Biochemist: This site on the ribonuclease VapC from an Omnitrophica bacterium mixes greasy helical surface with charged side chains and exposed loop backbone. How does a nanobody cover the nonpolar parts while satisfying the polar ones?

The target is: MKCFVDSSAWIALADRTDQYHLQASAFLRQLSASDLLHTSNYVLAETITRLRRTAGHHVAVRWAEDCRKSHLLHIHYGDQEVDDAALQIFKKYADQELSFVDCASMALMERLNIERIFAFDEDFRKSGFLLVP

The starting nanobody is: EVQLQASGGGLVQAGGSLRLSCAASRSLSSFLESGWYRQAPGKQRELVASIDSDGSTKYPDSVKGRFAISRDNAENTVYLQMNSLKPEDTAVYYCNTRFFIQVEFWGQGTQVTVSS

Folding the sequences together gives this model.
């Protein structure tokens, strides 16, 4: 299974006080040996920034270091092509509250042929992705 | 599902040795750190050995030189070799692994009893 991870899921994992922490942790426990997680530099930047505010600097730093070391996780760095595609998605869905980071995630998911997104934001389901857990 | 199965506990006389095994249901390369902890009755759980993805190990002074942690990635198993055992080492031993900060998983305990 291939799965793209949104900042909402990362925050849930990294902060024991997050309302979704147990659900997010249980999802990771259920992954098989062949499962691979994907995320992006855009999601990393957003997550580090939000974790500093919600869980503290130490948590944000340790989370960022863990992501760099993890073999379970593939971090995709966007280029101009990803940025251009994200902007087109952002323009197309004017009537939804998608952030630019969400749109970059969608662009990467299409490039990588990934249908599942690990997130706790219903806007992804409304946009046609398989929201997990 | 990530599962950890700890085994190898038992009764041993002081000065003896035991080897604990922790078999993981997923490749050990998926985890950033694996470790062994112990808890004696009425005491807090304490670290006895850890090994990170680079192979670096840590031990508290109470077991340093007597205990050795290792892993076998082909068998998805983390080992704790315990030598020169003392009655003070009597405890339930637990293994764990960590995916990310705040995201770690624990195995069932295995009892180690060291008789004098």

Structural biologist: The structures and their effects on binding are computed estimates, with no experiment behind them. Numbering runs sequentially along each chain, without an antibody scheme. The nanobody's CDR3 loop, residues 98 to 105, lies across the target's helices, with CDR1 alongside.

Biochemist: What does R26Q+S53V+F105Y do?

Structural biologist: Predicted binding is about the same, so the starting design remains the running best. Gln26 preserves arginine's hydrogen bond to the target's Leu31 backbone. Val53 gains target His71, while the ring at 105 loses target Leu28.

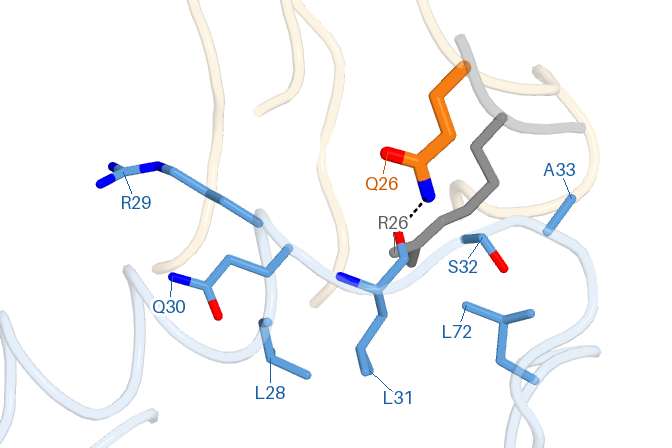
R26Q near target Leu31 and Ala33, with the old side chain gray, the new one orange and target residues blue. These views use one predicted model apiece and draw its polar contacts as dashes; the discussion ignores those that don't recur across predictions.

Biochemist: And R98Y?

Structural biologist: It is favored by the calculation and becomes the running best. Arg98 forms a salt bridge with target Asp66 but sits near positively charged target Arg62. Tyrosine rests against both and hydrogen-bonds to Asp66, plausibly keeping a polar link without the repulsion.

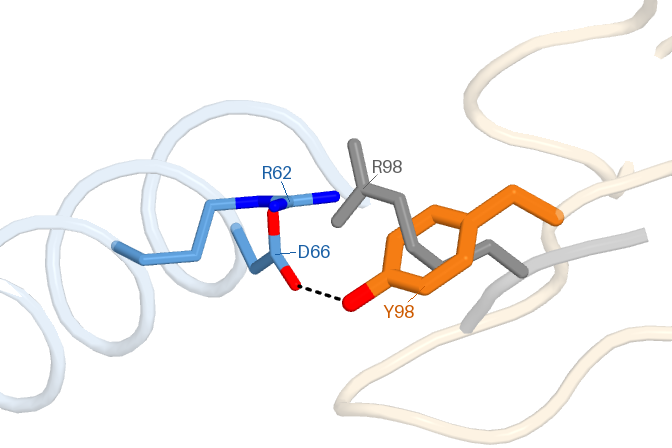
R98Y beside target Arg62 and Asp66.

Biochemist: From there, what about Y98R+F100L+Q102F?

Structural biologist: It is a poorer predicted binder and is dropped. The nanobody shifts, and Arg98 again approaches target Arg62. Leu100 loses phenylalanine's contacts with target Leu28, Ser70 and Leu73, while Phe102 trades a hydrogen bond to target Arg16 for nonpolar packing.

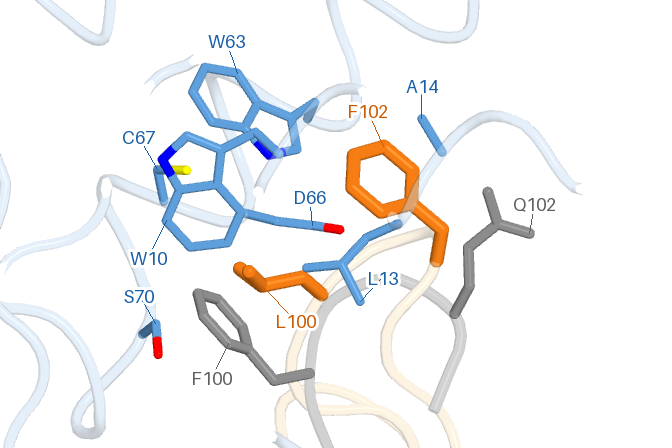
F100L+Q102F among target Trp10, Leu13, Trp63 and Cys67.

Biochemist: How does F99M fare?

Structural biologist: The prediction hardly changes, and Phe99 stays. Methionine covers the same target leucines, Leu28 and Leu72, suggesting that an aromatic ring is unnecessary here.

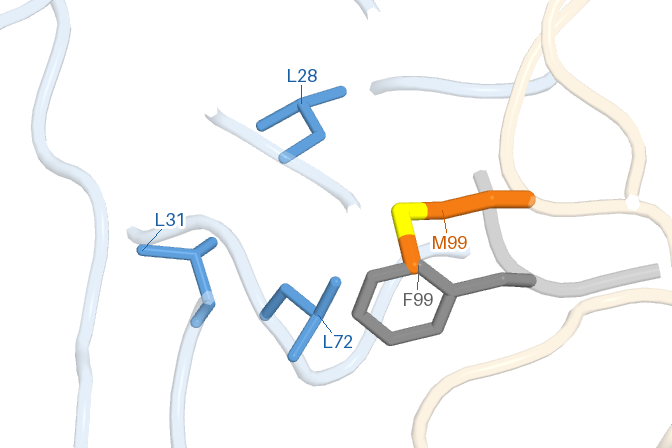
F99M beside target Leu28 and Leu72.

Biochemist: What about S29M+Y98K+F100L?

Structural biologist: This variant is strongly disfavored by the calculation and discarded. It removes the tyrosine bonded to target Asp66 and the ring against target Trp10 and Leu28. No reliable binding arrangement emerges, so the new contacts are unknown.

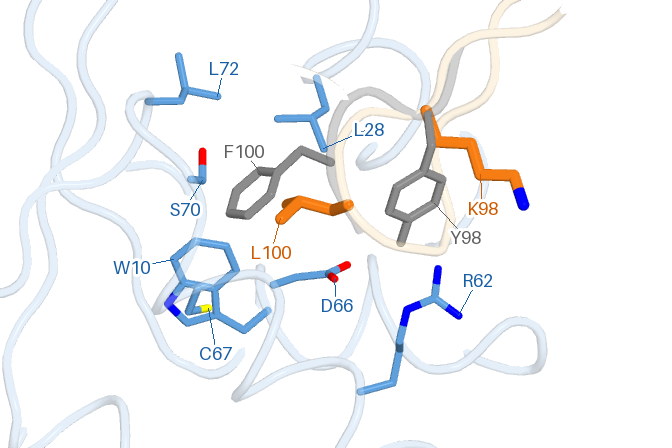
F100L+Y98K laid onto the earlier design's pose, near target Trp10, Arg62 and Asp66.

Biochemist: And S30D+Y98R+F99L?

Structural biologist: It comes out roughly level, so the running best stands. Asp30 gains a contact with target Leu72, Leu99 only grazes the leucines that phenylalanine covers, and Arg98 restores both salt bridge and like-charge neighbor. Gains and losses may cancel.

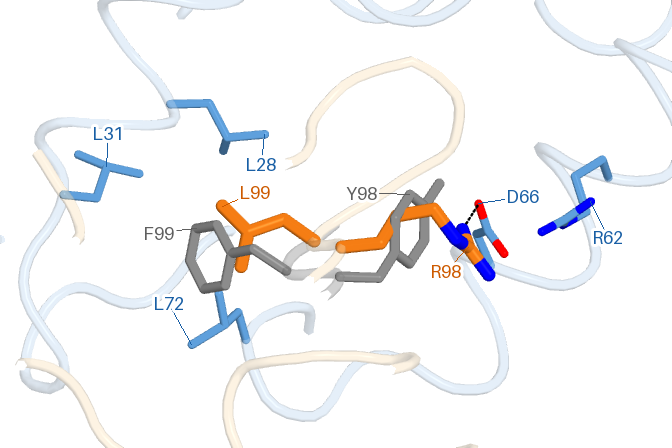
Y98R+F99L with target Arg62, Asp66, Leu28 and Leu72.

Biochemist: What happens with Y98R+Q102N+E104W?

Structural biologist: It is predicted to bind more tightly and becomes the running best. Where Gln102 hydrogen-bonds to target Arg16, the shorter Asn102 bonds to the target's Ala14 backbone and, through its own backbone, to target His21. Trp104 has no stable contact in this model. Since tyrosine beats arginine at 98 in isolation, the gain probably comes from 102, 104 or both.

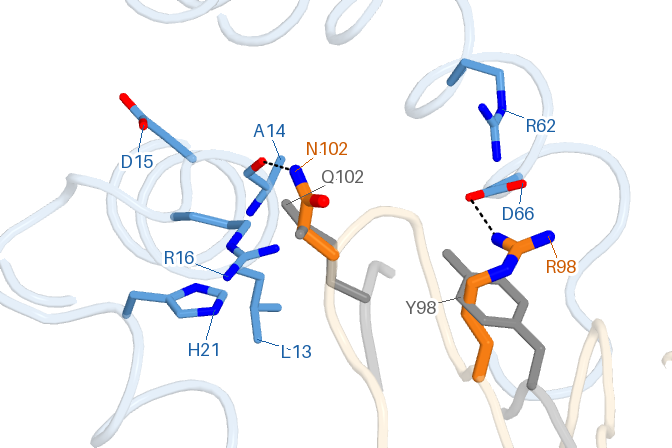
Q102N+Y98R with target Ala14, His21, Arg62 and Asp66.

Biochemist: Then L32F+F99N+F100W?

Structural biologist: It is a far poorer predicted binder and is set aside. The nanobody sits differently: residue 32 leaves target Asp66 and Lys69, Asn99 loses target Leu72, and Trp100 moves from target Trp10 to Leu13 and His21. Added bulk or polarity may spoil the original fit.

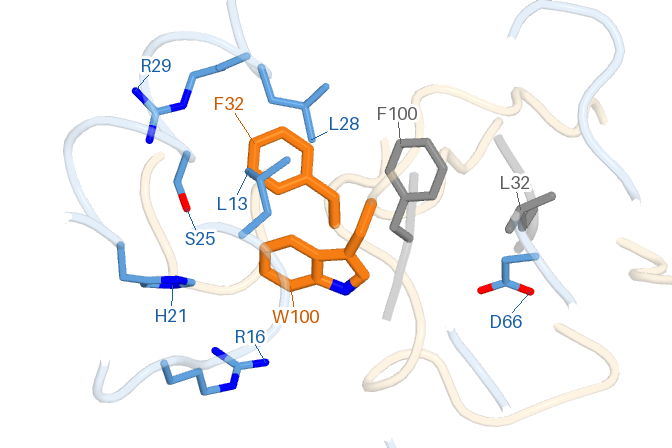
F100W+L32F with target Leu13, His21, Ser25 and Arg29.

Biochemist: How about S30F+N102L+F105W?

Structural biologist: Predicted binding is much weaker, so none is kept. Leu102 lies against the same target region but loses asparagine's hydrogen bonds, a plausible cost. Trp105 also gives up target Ser25 and Leu28, while Phe30 merely retains target Leu72.

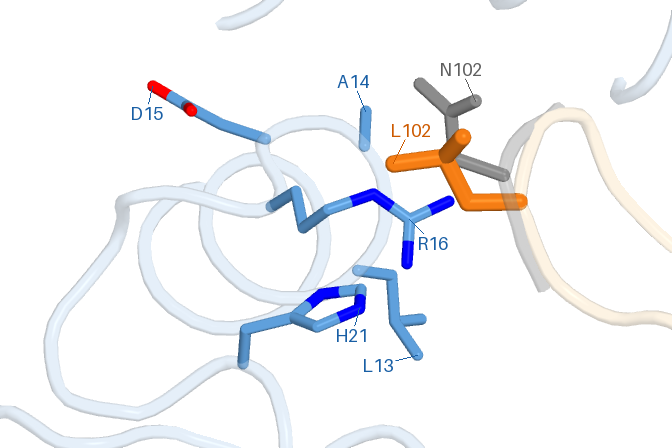
N102L beside target Ala14, Asp15, Arg16 and His21.

Biochemist: What does F99L do alone?

Structural biologist: The calculation is essentially indifferent, and Phe99 remains. Leucine reaches target Leu28 and Leu72, as phenylalanine and methionine do.

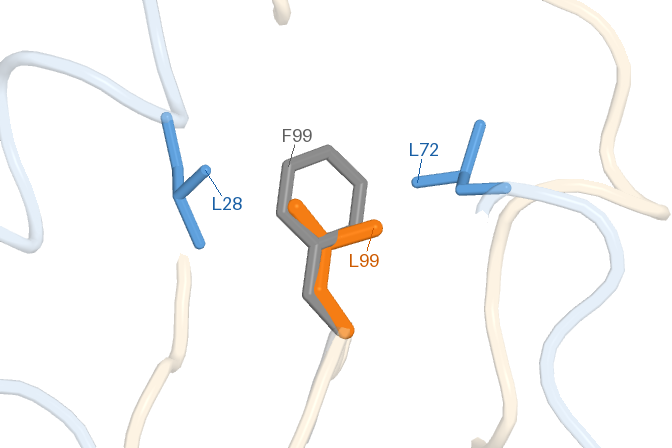
F99L with target Leu28 and Leu72.

Biochemist: And S30L+F99W+F105M?

Structural biologist: This variant is disfavored by the calculation and dropped. Leu30 adds target His71 and Trp99 adds target Arg29, but Met105 loses target Ser25 and Leu28. The nanobody's Glu1 also loses its salt bridge to Arg29, so the extra packing may not repay what is disturbed.

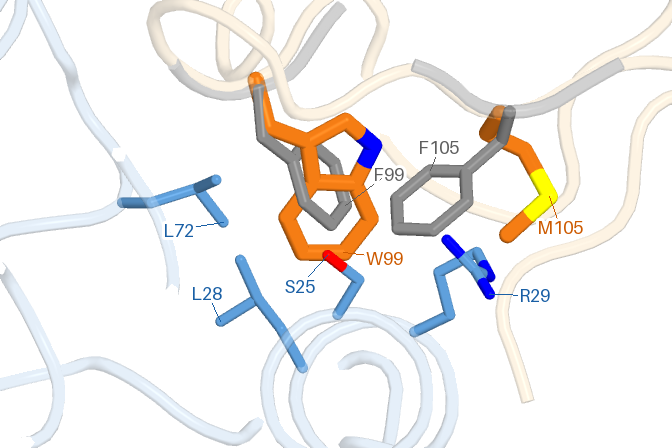
F99W+F105M near target Ser25, Leu28, Arg29 and Leu72.

Biochemist: What about S30R+S34M+F99L?

Structural biologist: It is a better predicted binder and the new running best. Leu99 keeps both target leucines, Arg30 only brushes the target, and Met34 makes no consistent contact. Elsewhere, Ser29 gains a backbone hydrogen bond to target His71, Leu32 reaches target Ser70, and Phe100 reaches target Trp63. The benefit may be indirect, since the replacements' own contacts don't explain it.

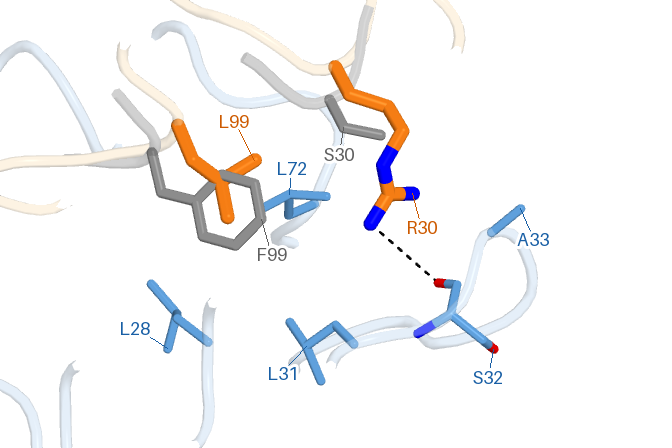
F99L+S30R near target Leu28, Ser32 and Leu72.

Biochemist: How does S29P+L99I+V103S compare?

Structural biologist: It is predicted to bind far more weakly and is discarded. Pro29 loses the backbone bond to target His71, although Arg30 now bonds to that residue. Ile99 loses target Leu72, residue 103 moves from target Ser25 to Leu28, and Phe100 loses Leu28.

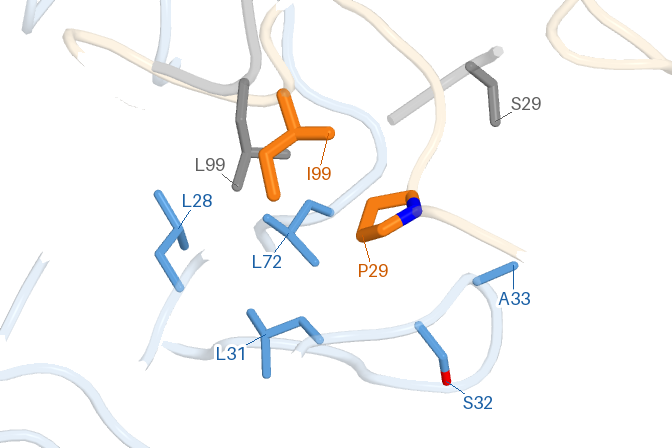
S29P+L99I near target Leu28, Leu31 and Leu72, with the old binder laid onto the new pose.

Biochemist: And L32T+N102A+W104Y?

Structural biologist: The calculation strongly disfavors it, so the running best holds. Alanine cannot supply Asn102's side-chain hydrogen bonds to the backbone of target Leu13 and Ala14. Thr32 loses target Lys69, and residue 104 loses the backbone bond to target Arg29 that it makes in the running best. New salt bridges elsewhere apparently fail to compensate.

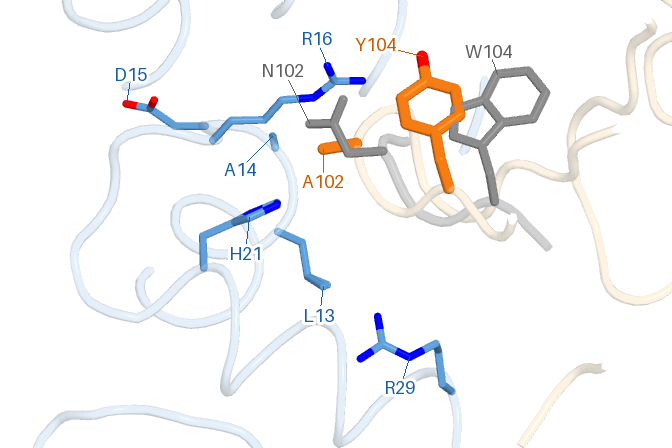
N102A+W104Y with target Leu13, Ala14, Arg16 and Arg29.

Biochemist: What comes of L99V+V103N+F105W?

Structural biologist: It is a much poorer predicted binder and is not kept. The nanobody shifts, the shorter Val99 loses target Leu28, and Phe100 loses target Trp63. Asn103 adds hydrogen bonds to target Leu13 and Ser25, which seem not to offset the lost fit.

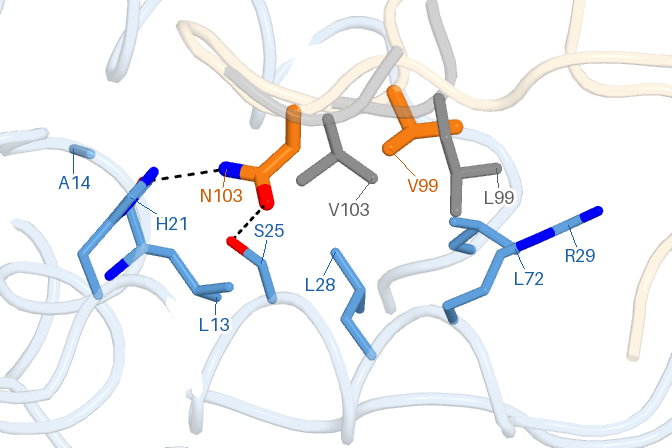
V103N+L99V with target Leu13, Ser25, Leu28 and Leu72.

Biochemist: And R26Q+L99K+I101S?

Structural biologist: Predicted binding falls sharply, and the variant is dropped. Residue 26 stays peripheral, while Lys99 loses target Leu28. Ser101 retains a backbone bond to target Asp66 but gives up isoleucine's packing against target Arg62 and Trp63. Lost nonpolar burial is a likely cause.

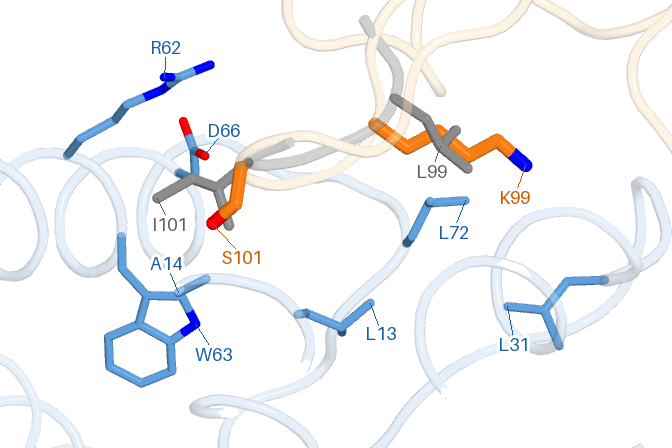
I101S+L99K near target Arg62, Trp63, Asp66 and Leu72.

Biochemist: Which design is best overall?

Structural biologist: The one carrying S30R+S34M+F99L+Q102N+E104W, a far better predicted binder than the start, with a confidently modeled interface.

Its sequence is: EVQLQASGGGLVQAGGSLRLSCAASRSLSRFLEMGWYRQAPGKQRELVASIDSDGSTKYPDSVKGRFAISRDNAENTVYLQMNSLKPEDTAVYYCNTRLFINVWFWGQGTQVTVSS

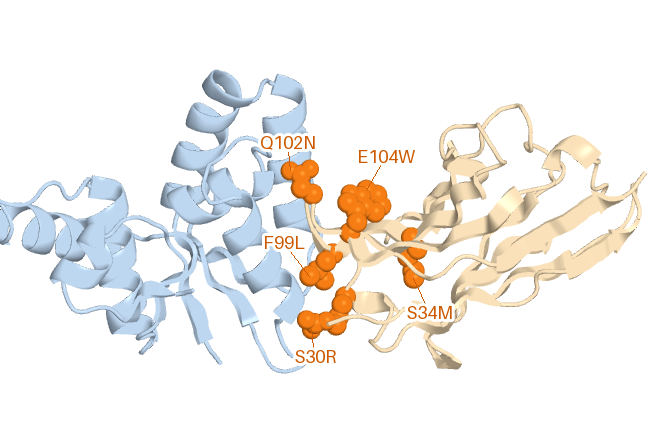
The whole final complex, with the target pale blue, the binder pale orange and side chains differing from the start as orange spheres.

Biochemist: So what does this target want from a binder?

Structural biologist: The predictions favor a nonpolar CDR3 center edged by backbone-directed hydrogen bonds. Phe100 lies against target Trp10, Leu28 and Trp63, and Ile101 against target Ala14, Arg62 and Trp63. Position 99 suits phenylalanine, methionine or leucine spanning target Leu28 and Leu72, while 102 suits a short amide that reaches the target's Leu13 and Ala14 backbone. At 98, arginine pairs with target Asp66, though neutral tyrosine is favored in the isolated comparison. Binder Ser29, Leu32 and Phe105 support the rim.

The calculation disfavors variants with polar or beta-branched residues at 99, leucine or tryptophan at 100, serine at 101, or nonpolar residues at 102. Those replacements all come in combinations, so their individual costs are inferred, but the pattern argues against chasing new contacts at the expense of the central fit.